Antibody substitutions at the surface of a FeoA-like domain

This site on a ferrous iron transporter FeoA-like domain-containing protein posed a problem of mixed chemistry. Hydrophobic side chains lay scattered among threonines, charged residues and exposed loop backbone, so a binder had to cover nonpolar patches without stranding the polar groups beside them.

The target sequence was: MTLLNELPIGATARVTGYSDRNDPSRRRLLSMGLTPGAVVTVTRRAPLGDPVELTLRGTALCLRREEARIVTVEPLTETLPA

The starting antibody Fv was: VH: QVQLQESGPGLVKPSETLSLTCTVSGFSVSKYNLHWVRQAPGKGLEWLGVILLAEFTEYNTPFTSRLTISVDTSKNQFSLKLSSVTAADTAVYYCARLSRKSFDHWGQGTLVTVSS VL: EIVLTQSPDFQSVTPKEKVTITCRASQSVHNFLHWYQQKPDQSPKLLIKHISTSASGIPSRFSGSGSGTDFTLTINSLEAEDAATYYCQQNLPLQGTFGQGTKLEIK

Predicted complex (target, then binder):
């Protein structure tokens, strides 16, 4: 299980859900389009990891680290040969 | 050897659907993010869209209503369909493989002309 | 929606000269900036990846530099075979974009 906060700049991933379904930020993040199946790319992170900027369907979203930590993702990067 | 090869009709009538297939060898379509790029005669490169790991697609905004990218993993192929074409869709169409965020391998390209 | 603007659009050059092509991004692309060479009637070929790393088999006369939004491709001692169109491309977000191209011709 990978969290959105763990992705490096340039990584593309699919949202799979939320690690804390009771977190007060969840409803707002869902309304912004961070829903299961959404594809995001991390485009900027401040040196301390806060905030995180991503692109979702061409739109920039800016998240606090605490928000990014509750979003679960599946990385969508090539599978390199051994 | 990593290779990509475009195939399909070179002539398409206006209002019809342009359909192309990219056959790949030396890697699996399911393990890479695979893209379509086109180039109108005398013009620059235009990104069309991607299929991510044979599952998820994303298209360049002007094409979202007309473009479909699909994959056939059993044939190791991925395809492009562009509906309602006009003369503005006349171009050389390339398939390309993304690796570590750059296009490291390209097909040779195929010219598609939209004309009556 | 990242726009890449190349300069110049066209340049007529003499062999052995140093050629510099610039690419400016409308916002930061970090190190996800790449250069491609396209000769007439051929597909593009990856030349420089991640600002400054040469792709396999690329002659040492090609080099890249820059950071963030401002990038440069340099050809140190142009050869006749370098007559081509050169594109910068960014791929920080999933939608990669290309500059408009720079065409080099030999005088």
């Amino acid at each position: 299980m990978t969290l959105l906060n763990e992705l490096p700049i340039g990584a593309t991933a699919r949202v799979t859900g939320y690690s804390d379904r009771n977190d007060p930020s969840r409803r707002r993040l869902l309304s912004m389009g961070l829903t299961p199946g959404a594809v995001v790319t991390v485009t900027r992170r401040a040196p301390l990891g806060d905030p995180v900027e991503l692109t979702l369907r061409g739109t920039a979203l800016c998240l606090r680290r605490e928000e990014a930590r509750i979003v679960t993702v599946e990385p969508l990067t090539e599978t390199l040969p051994a | 050897q990593v290779q990509l090869q475009e195939s399909g009709p070179g002539l398409v009538k206006p209002s019809e659907t342009l359909s192309l297939t990219c056959t790949v060898s030396g890697f699996s379509v399911s393990k890479y993010n695979l893209h379509w790029v086109r180039q109108a005669p005398g013009k620059g490169l235009e990104w069309l869209g991607v299929i991510l790991l044979a599952e998820f697609t994303e298209y360049n905004t002007p094409f979202t209503s007309r473009l479909t990218i699909s994959v056939d993993t059993s044939k190791n192929q991925f395809s492009l369909k562009l509906s309602s074409v006009t003369a503005a869709d006349t171009a050389v169409y390339y398939c390309a493989r993304l690796s570590r965020k750059s296009f490291d391998h390209w097909g040779q390209g195929t010219l598609v002309t939209v004309s009556s | 929606e990242i726009v890449l603007t190349q300069s110049p659009d066209f340049q007529s050059v003499t062999p052995k000269e140093k050629v510099t092509i610039t690419c400016r991004a409308s916002q930061s692309v970090h190190n996800f900036l790449h250069w491609y060479q396209q000769k007439p009637d051929q597909s593009p070929k990856l030349l420089i990846k991640h600002i400054s790393t040469s792709a396999s088999g690329i002659p040492s006369r090609f080099s890249g530099s820059g950071s963030g939004t401002d990038f440069t491709l340099t050809i140190n001692s142009l050869e006749a075979e370098d007559a081509a169109t050169y594109y910068c491309q960014q791929n920080l977000p999933l939608q990669g974009t290309f500059g408009q191209g720079t065409k080099l011709e030999i005088k």

All structures and binding outcomes here were computed, and none was measured. Numbering is sequential along each chain. Antibody residues are marked heavy or light, and unmarked residues belong to the target.

1. The first candidate combined heavy Y32F in CDR-H1 with heavy L53H in CDR-H2. The tyrosine had rested against E78, and the leucine against L76 and T77. The pair ranked worse, so the start remained the working design. Phenylalanine still met E78, but histidine reached only L76, heavy N33 lost its hydrogen bond, and heavy F56 left R14 and L76. Either substitution could have loosened the fit around L76.

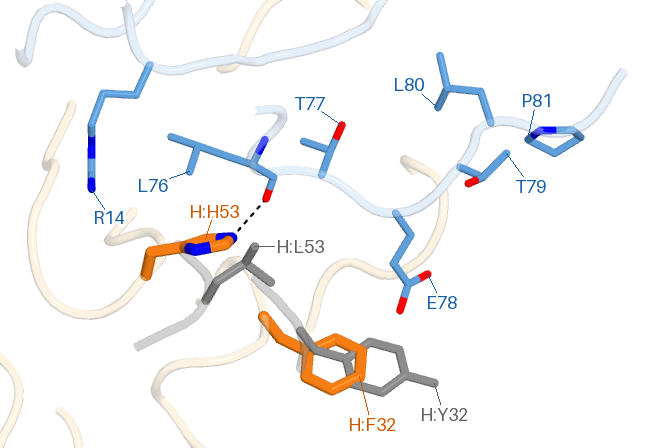
Heavy Y32F and L53H are shown near R14 and L76 through P81, with old side chains gray, new ones orange and target residues blue. Dashes in these pictures mark polar contacts in a single prediction; a bond that most other predictions lack is treated as absent in the text.

2. Heavy N33W replaced a CDR-H1 asparagine that hydrogen-bonded to the backbone of L76. The modelled interaction got stronger, and the substitution was carried forward. Tryptophan lay against T12 and L76, suggesting that the surface buried by its broad ring was worth more than the hydrogen bond.

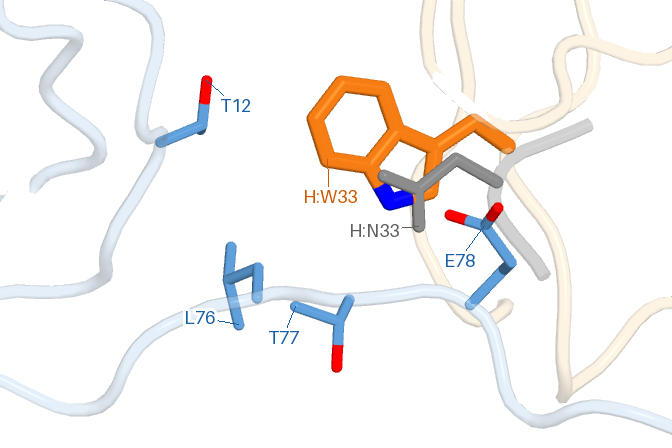
Heavy N33W is shown with T12, L76, T77 and E78.

3. Light H30V in CDR-L1 came with light Q95W in CDR-L3. The histidine had leaned on I9, while the glutamine grazed R57 and G58. This candidate scored far below the working design and could not be placed reliably on the target. Lost contact with I9 or crowding by tryptophan might have been responsible.

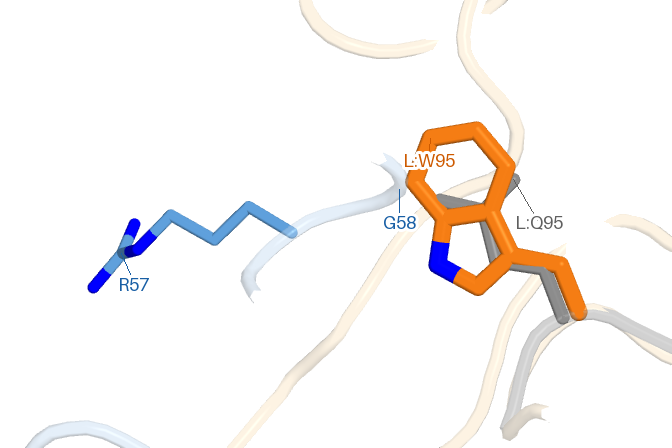
Light Q95W is overlaid on the working design's pose beside R57 and G58.

4. Heavy Y32G and light F32P replaced rings in both chains: the tyrosine skimmed E78 through P81, and the CDR-L1 phenylalanine covered I9 and G10. The predicted loss was large, with no dependable structure to inspect. Glycine frees a backbone and proline constrains it, so either loop may have changed shape.

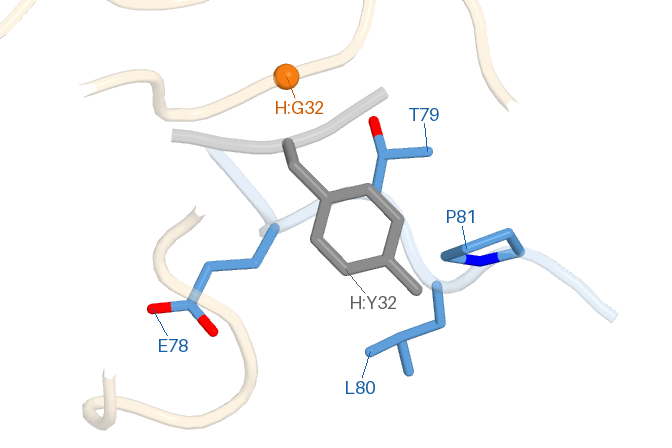
Heavy Y32G is shown beside E78, T79, L80 and P81.

5. Heavy W33A and light L92A shortened the tryptophan on T12 and L76 and the CDR-L3 leucine on T43. The candidate ranked far worse, and its binding position was uncertain. Alanine probably left too little nonpolar surface in reach, although the two effects could not be separated.

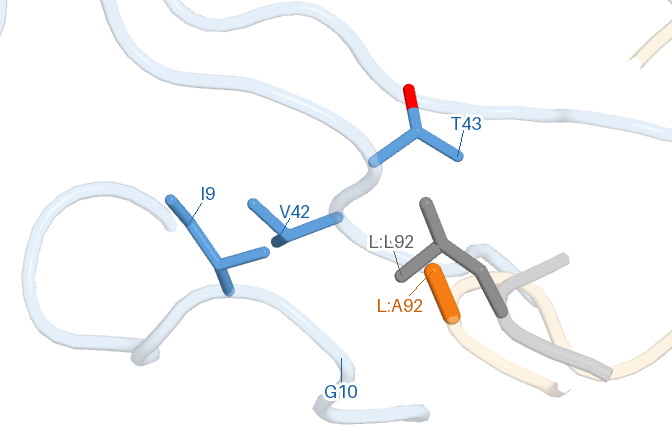
Light L92A is shown with I9, G10, V42 and T43.

6. Light L92Y changed only that leucine against T43. It underperformed by a wide margin in silico and gave no trustworthy model of the complex. The position may have lacked room for a long, rigid ring with a polar tip.

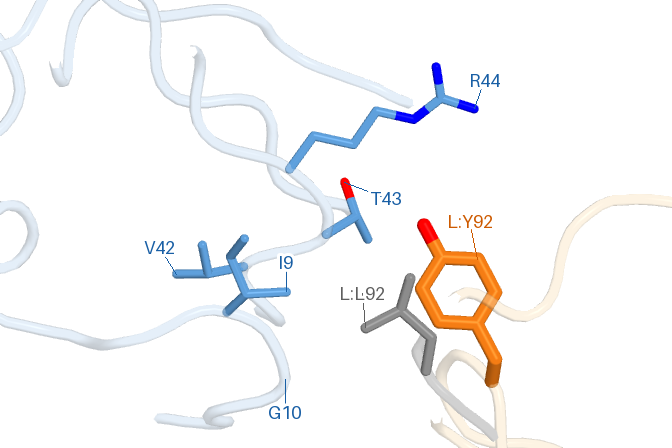
Light L92Y is shown among I9, G10, V42, T43 and R44.

7. Heavy F56Y and light F32Y each added a hydroxyl. The heavy ring, in CDR-H2, had contacted R14, V39 and L76, and the light ring I9 and G10. Together they outperformed the working design in silico, and both were kept. Heavy Y56 lay against V39 and R57 and hydrogen-bonded to R57, while light Y32 stayed on G10. New hydrogen bonds also joined the heavy T57 backbone to R57, and heavy Y32 to the T79 backbone. This polar network plausibly helped, but neither substitution could be credited alone.

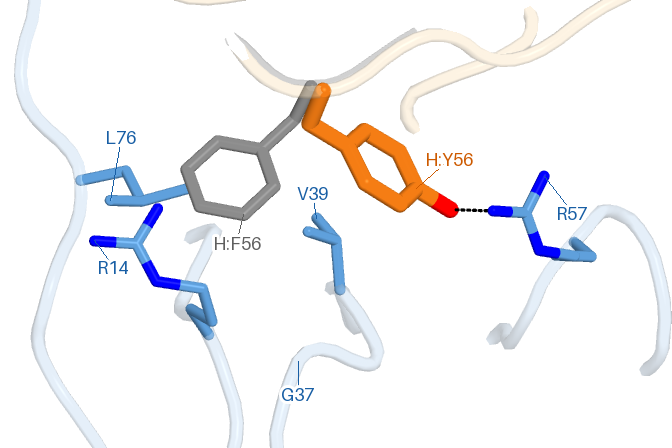
Heavy F56Y is shown with R14, V39, R57 and L76.

8. Heavy Y32E and W33Y altered neighbours in CDR-H1. The tyrosine had bonded to the T79 backbone and touched T79 and P81, while the tryptophan spanned T12, L76 and E78. The modelled interaction got much weaker, leaving the geometry unresolved. A negative charge near E78 and a smaller ring at heavy 33 were both possible causes.

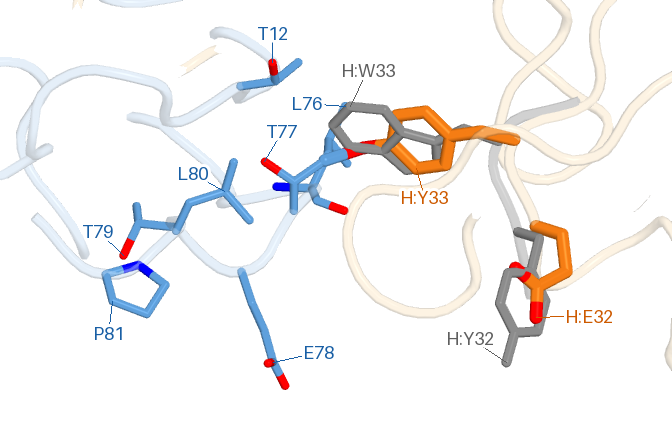
Heavy Y32E and W33Y are shown with T12 and L76 through P81.

9. Heavy Y56S removed the ring that met V39 and hydrogen-bonded to R57. The candidate ranked about level, and tyrosine stayed. Serine bonded to R14 and heavy L53 settled on L76, while the bonds from heavy Y32 to T79 and heavy T57 to R57 disappeared. One set of contacts apparently paid for the other.

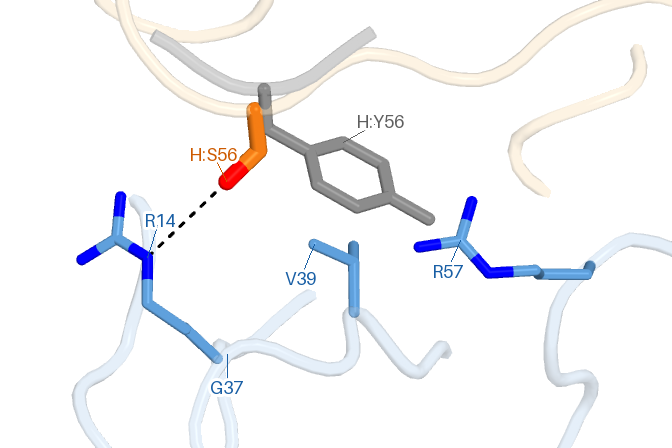
Heavy Y56S is shown with R14, G37, V39 and R57.

10. Heavy R97K exchanged a CDR-H3 arginine that only brushed P81. Although the charge was preserved, the candidate scored far below the working design, with no reliable placement. So faint a contact did not explain this; the arginine may have supported the antibody's own loop.

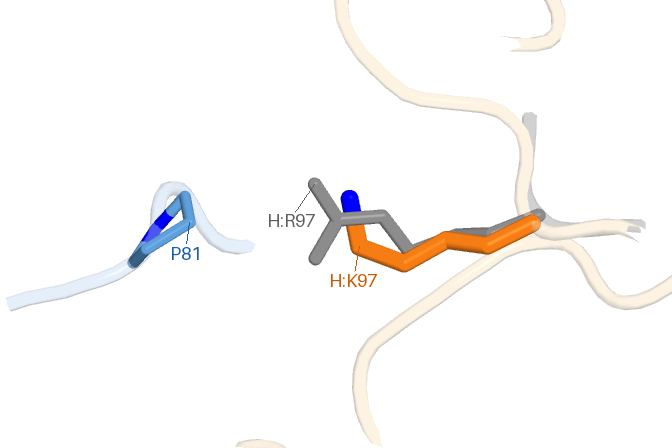
Heavy R97K is overlaid on the working design's pose near P81.

11. Light P93H replaced a CDR-L3 proline resting on T55. The result was a predicted loss. Histidine contacted T41 and T43, heavy K31 reached L80, and heavy W33 touched T77 and bonded to its backbone. However, heavy Y32 lost its T79 bond and heavy R100 left L80. Proline's rigidity may have held a better overall arrangement.

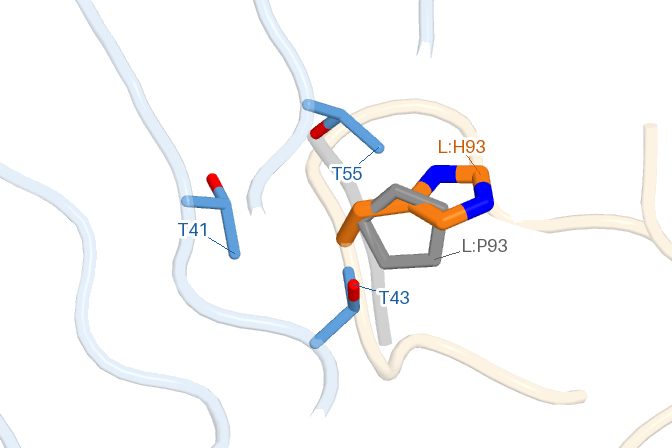
Light P93H is shown with T41, T43 and T55.

12. Heavy Y56E put an acid in place of the tyrosine on V39 and R57. It ranked worse. Glutamate touched V39 and formed a salt bridge with R14, and the heavy K101 backbone bonded to E78, but the heavy Y32 and T57 hydrogen bonds vanished. Serine had lost those too without penalty, so the cost of partly burying a charge perhaps made the difference.

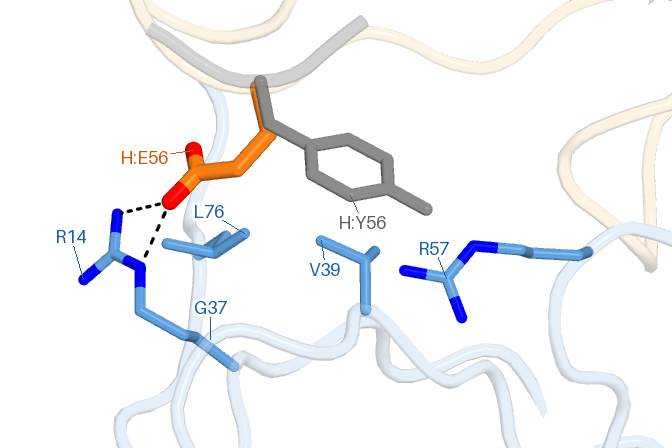
Heavy Y56E is shown with R14, V39, R57 and L76.

13. Heavy Y32V replaced the tyrosine that bonded to the T79 backbone and lay along T79 and P81. The prediction was essentially unchanged, and the working design stood. Valine only skimmed E78 and T79, but heavy F27 reached P81, heavy L53 met L76, and heavy W33 bonded to the L76 backbone. These neighbours seemed to compensate for the ring.

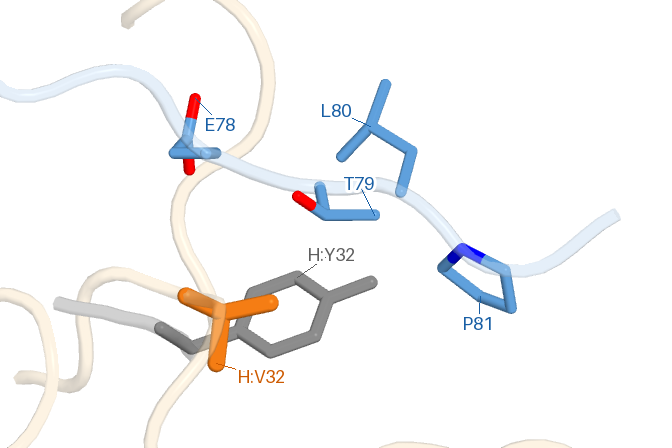
Heavy Y32V is shown beside E78, T79, L80 and P81.

14. Heavy L53I was paired with light S28V in CDR-L1. The leucine now only grazed L76 and T77, and the serine had no consistent partner on the target. The candidate underperformed in silico. Neither new residue held a contact. Elsewhere, heavy K101 bonded to E78, light H30 bonded to T43 and light L94 met T12, while heavy Y32 lost its T79 bond and heavy R100 left L80. The effect was probably indirect, perhaps through branching close to the loop backbones.

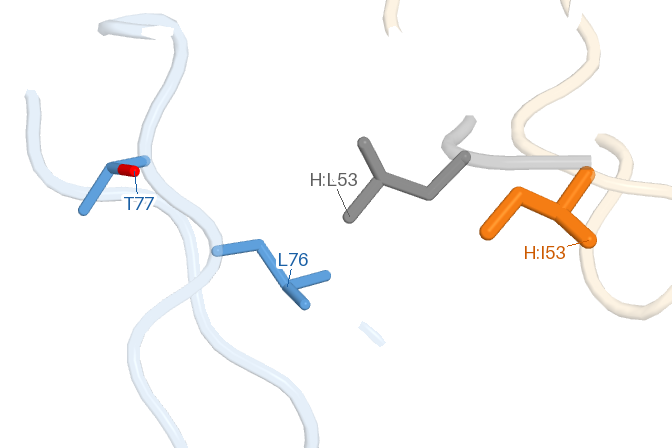
Heavy L53I is shown with L76 and T77.

15. Heavy L98A trimmed a CDR-H3 leucine in marginal contact with E78. It brought a predicted gain and entered the working design. Alanine was similarly peripheral, but heavy L53 closed onto L76 and T77 as heavy W33 left L76. Less bulk may have let the loops settle differently, though the contacts gave no clear explanation.

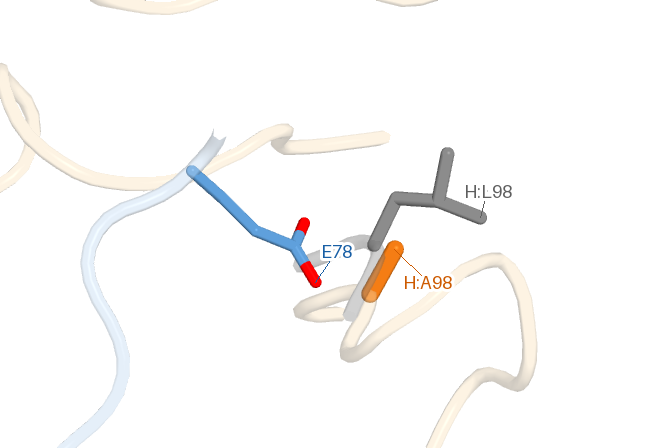
Heavy L98A is shown beside E78.

16. Heavy R100K came with light Y32N. The CDR-H3 arginine had rested on L80 and bonded through its own backbone to E78, while the tyrosine covered G10 and bonded to the I9 backbone. The pair scored below the working design. Lysine kept the E78 bond but not the L80 contact, and asparagine merely brushed G10. Reduced coverage at either place could have accounted for the loss.

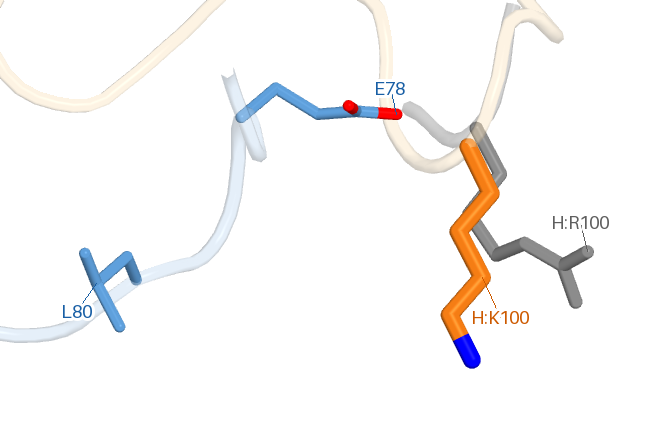
Heavy R100K is shown with E78 and L80.

17. Heavy R100N and light P93N replaced the same arginine on E78 and L80 and the proline, now lightly touching T41, T43 and T55. The candidate ranked far worse. Heavy N100 retained the backbone bond but missed L80, and light N93 remained at the fringe of the threonines. Lost packing and a looser CDR-L3 might both have contributed.

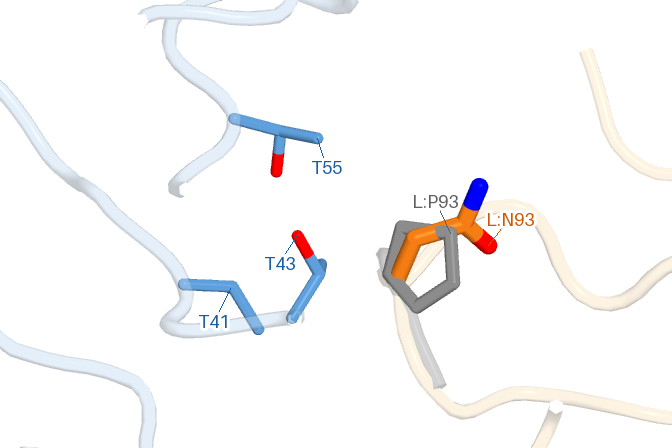
Light P93N is shown with T41, T43 and T55.

The best design was candidate 15, which carried heavy N33W, heavy F56Y, heavy L98A and light F32Y, and ranked far better than the start in silico.

Its sequence was: VH: QVQLQESGPGLVKPSETLSLTCTVSGFSVSKYWLHWVRQAPGKGLEWLGVILLAEYTEYNTPFTSRLTISVDTSKNQFSLKLSSVTAADTAVYYCARASRKSFDHWGQGTLVTVSS VL: EIVLTQSPDFQSVTPKEKVTITCRASQSVHNYLHWYQQKPDQSPKLLIKHISTSASGIPSRFSGSGSGTDFTLTINSLEAEDAATYYCQQNLPLQGTFGQGTKLEIK

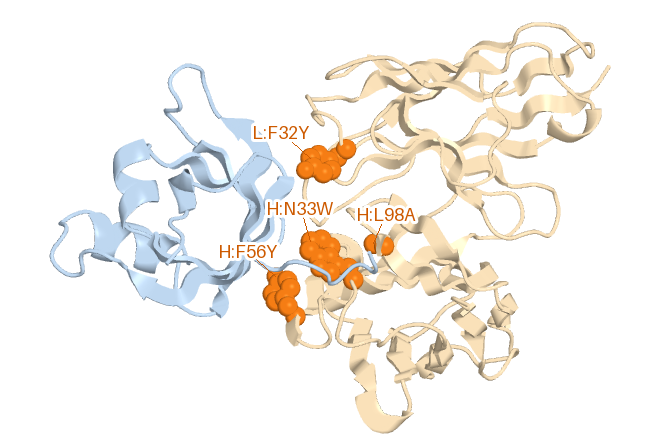
The whole final complex is shown with the target pale blue, the binder pale orange and side chains that differ from the start as orange spheres.

The predictions favored a binder that covered the target's small nonpolar patches and hydrogen-bonded to the loops beside them. On the heavy chain, that meant tryptophan at 33 over T12, leucine at 53 against L76 and T77, arginine at 100 along E78 and L80, and a small alanine at 98. Heavy K31 and Y32 held the T79 backbone, heavy K101 held that of G10, heavy E55 paired with R14, and heavy Y56 and T57 engaged R57. There was some latitude, since valine at heavy 32 or serine at heavy 56 ranked about as well as tyrosine. On the light chain, the preferred design placed histidine at 30 and tyrosine at 32 over I9 and G10, with leucines at 92 and 94 on T43 and T12.

The predictions disfavored lysine at heavy 97, tyrosine at light 92, histidine at light 93 and glutamate at heavy 56, despite its salt bridge. Less certainly, because those substitutions came in pairs, they also argued against shrinking heavy W33, heavy R100 or the ring at light 32.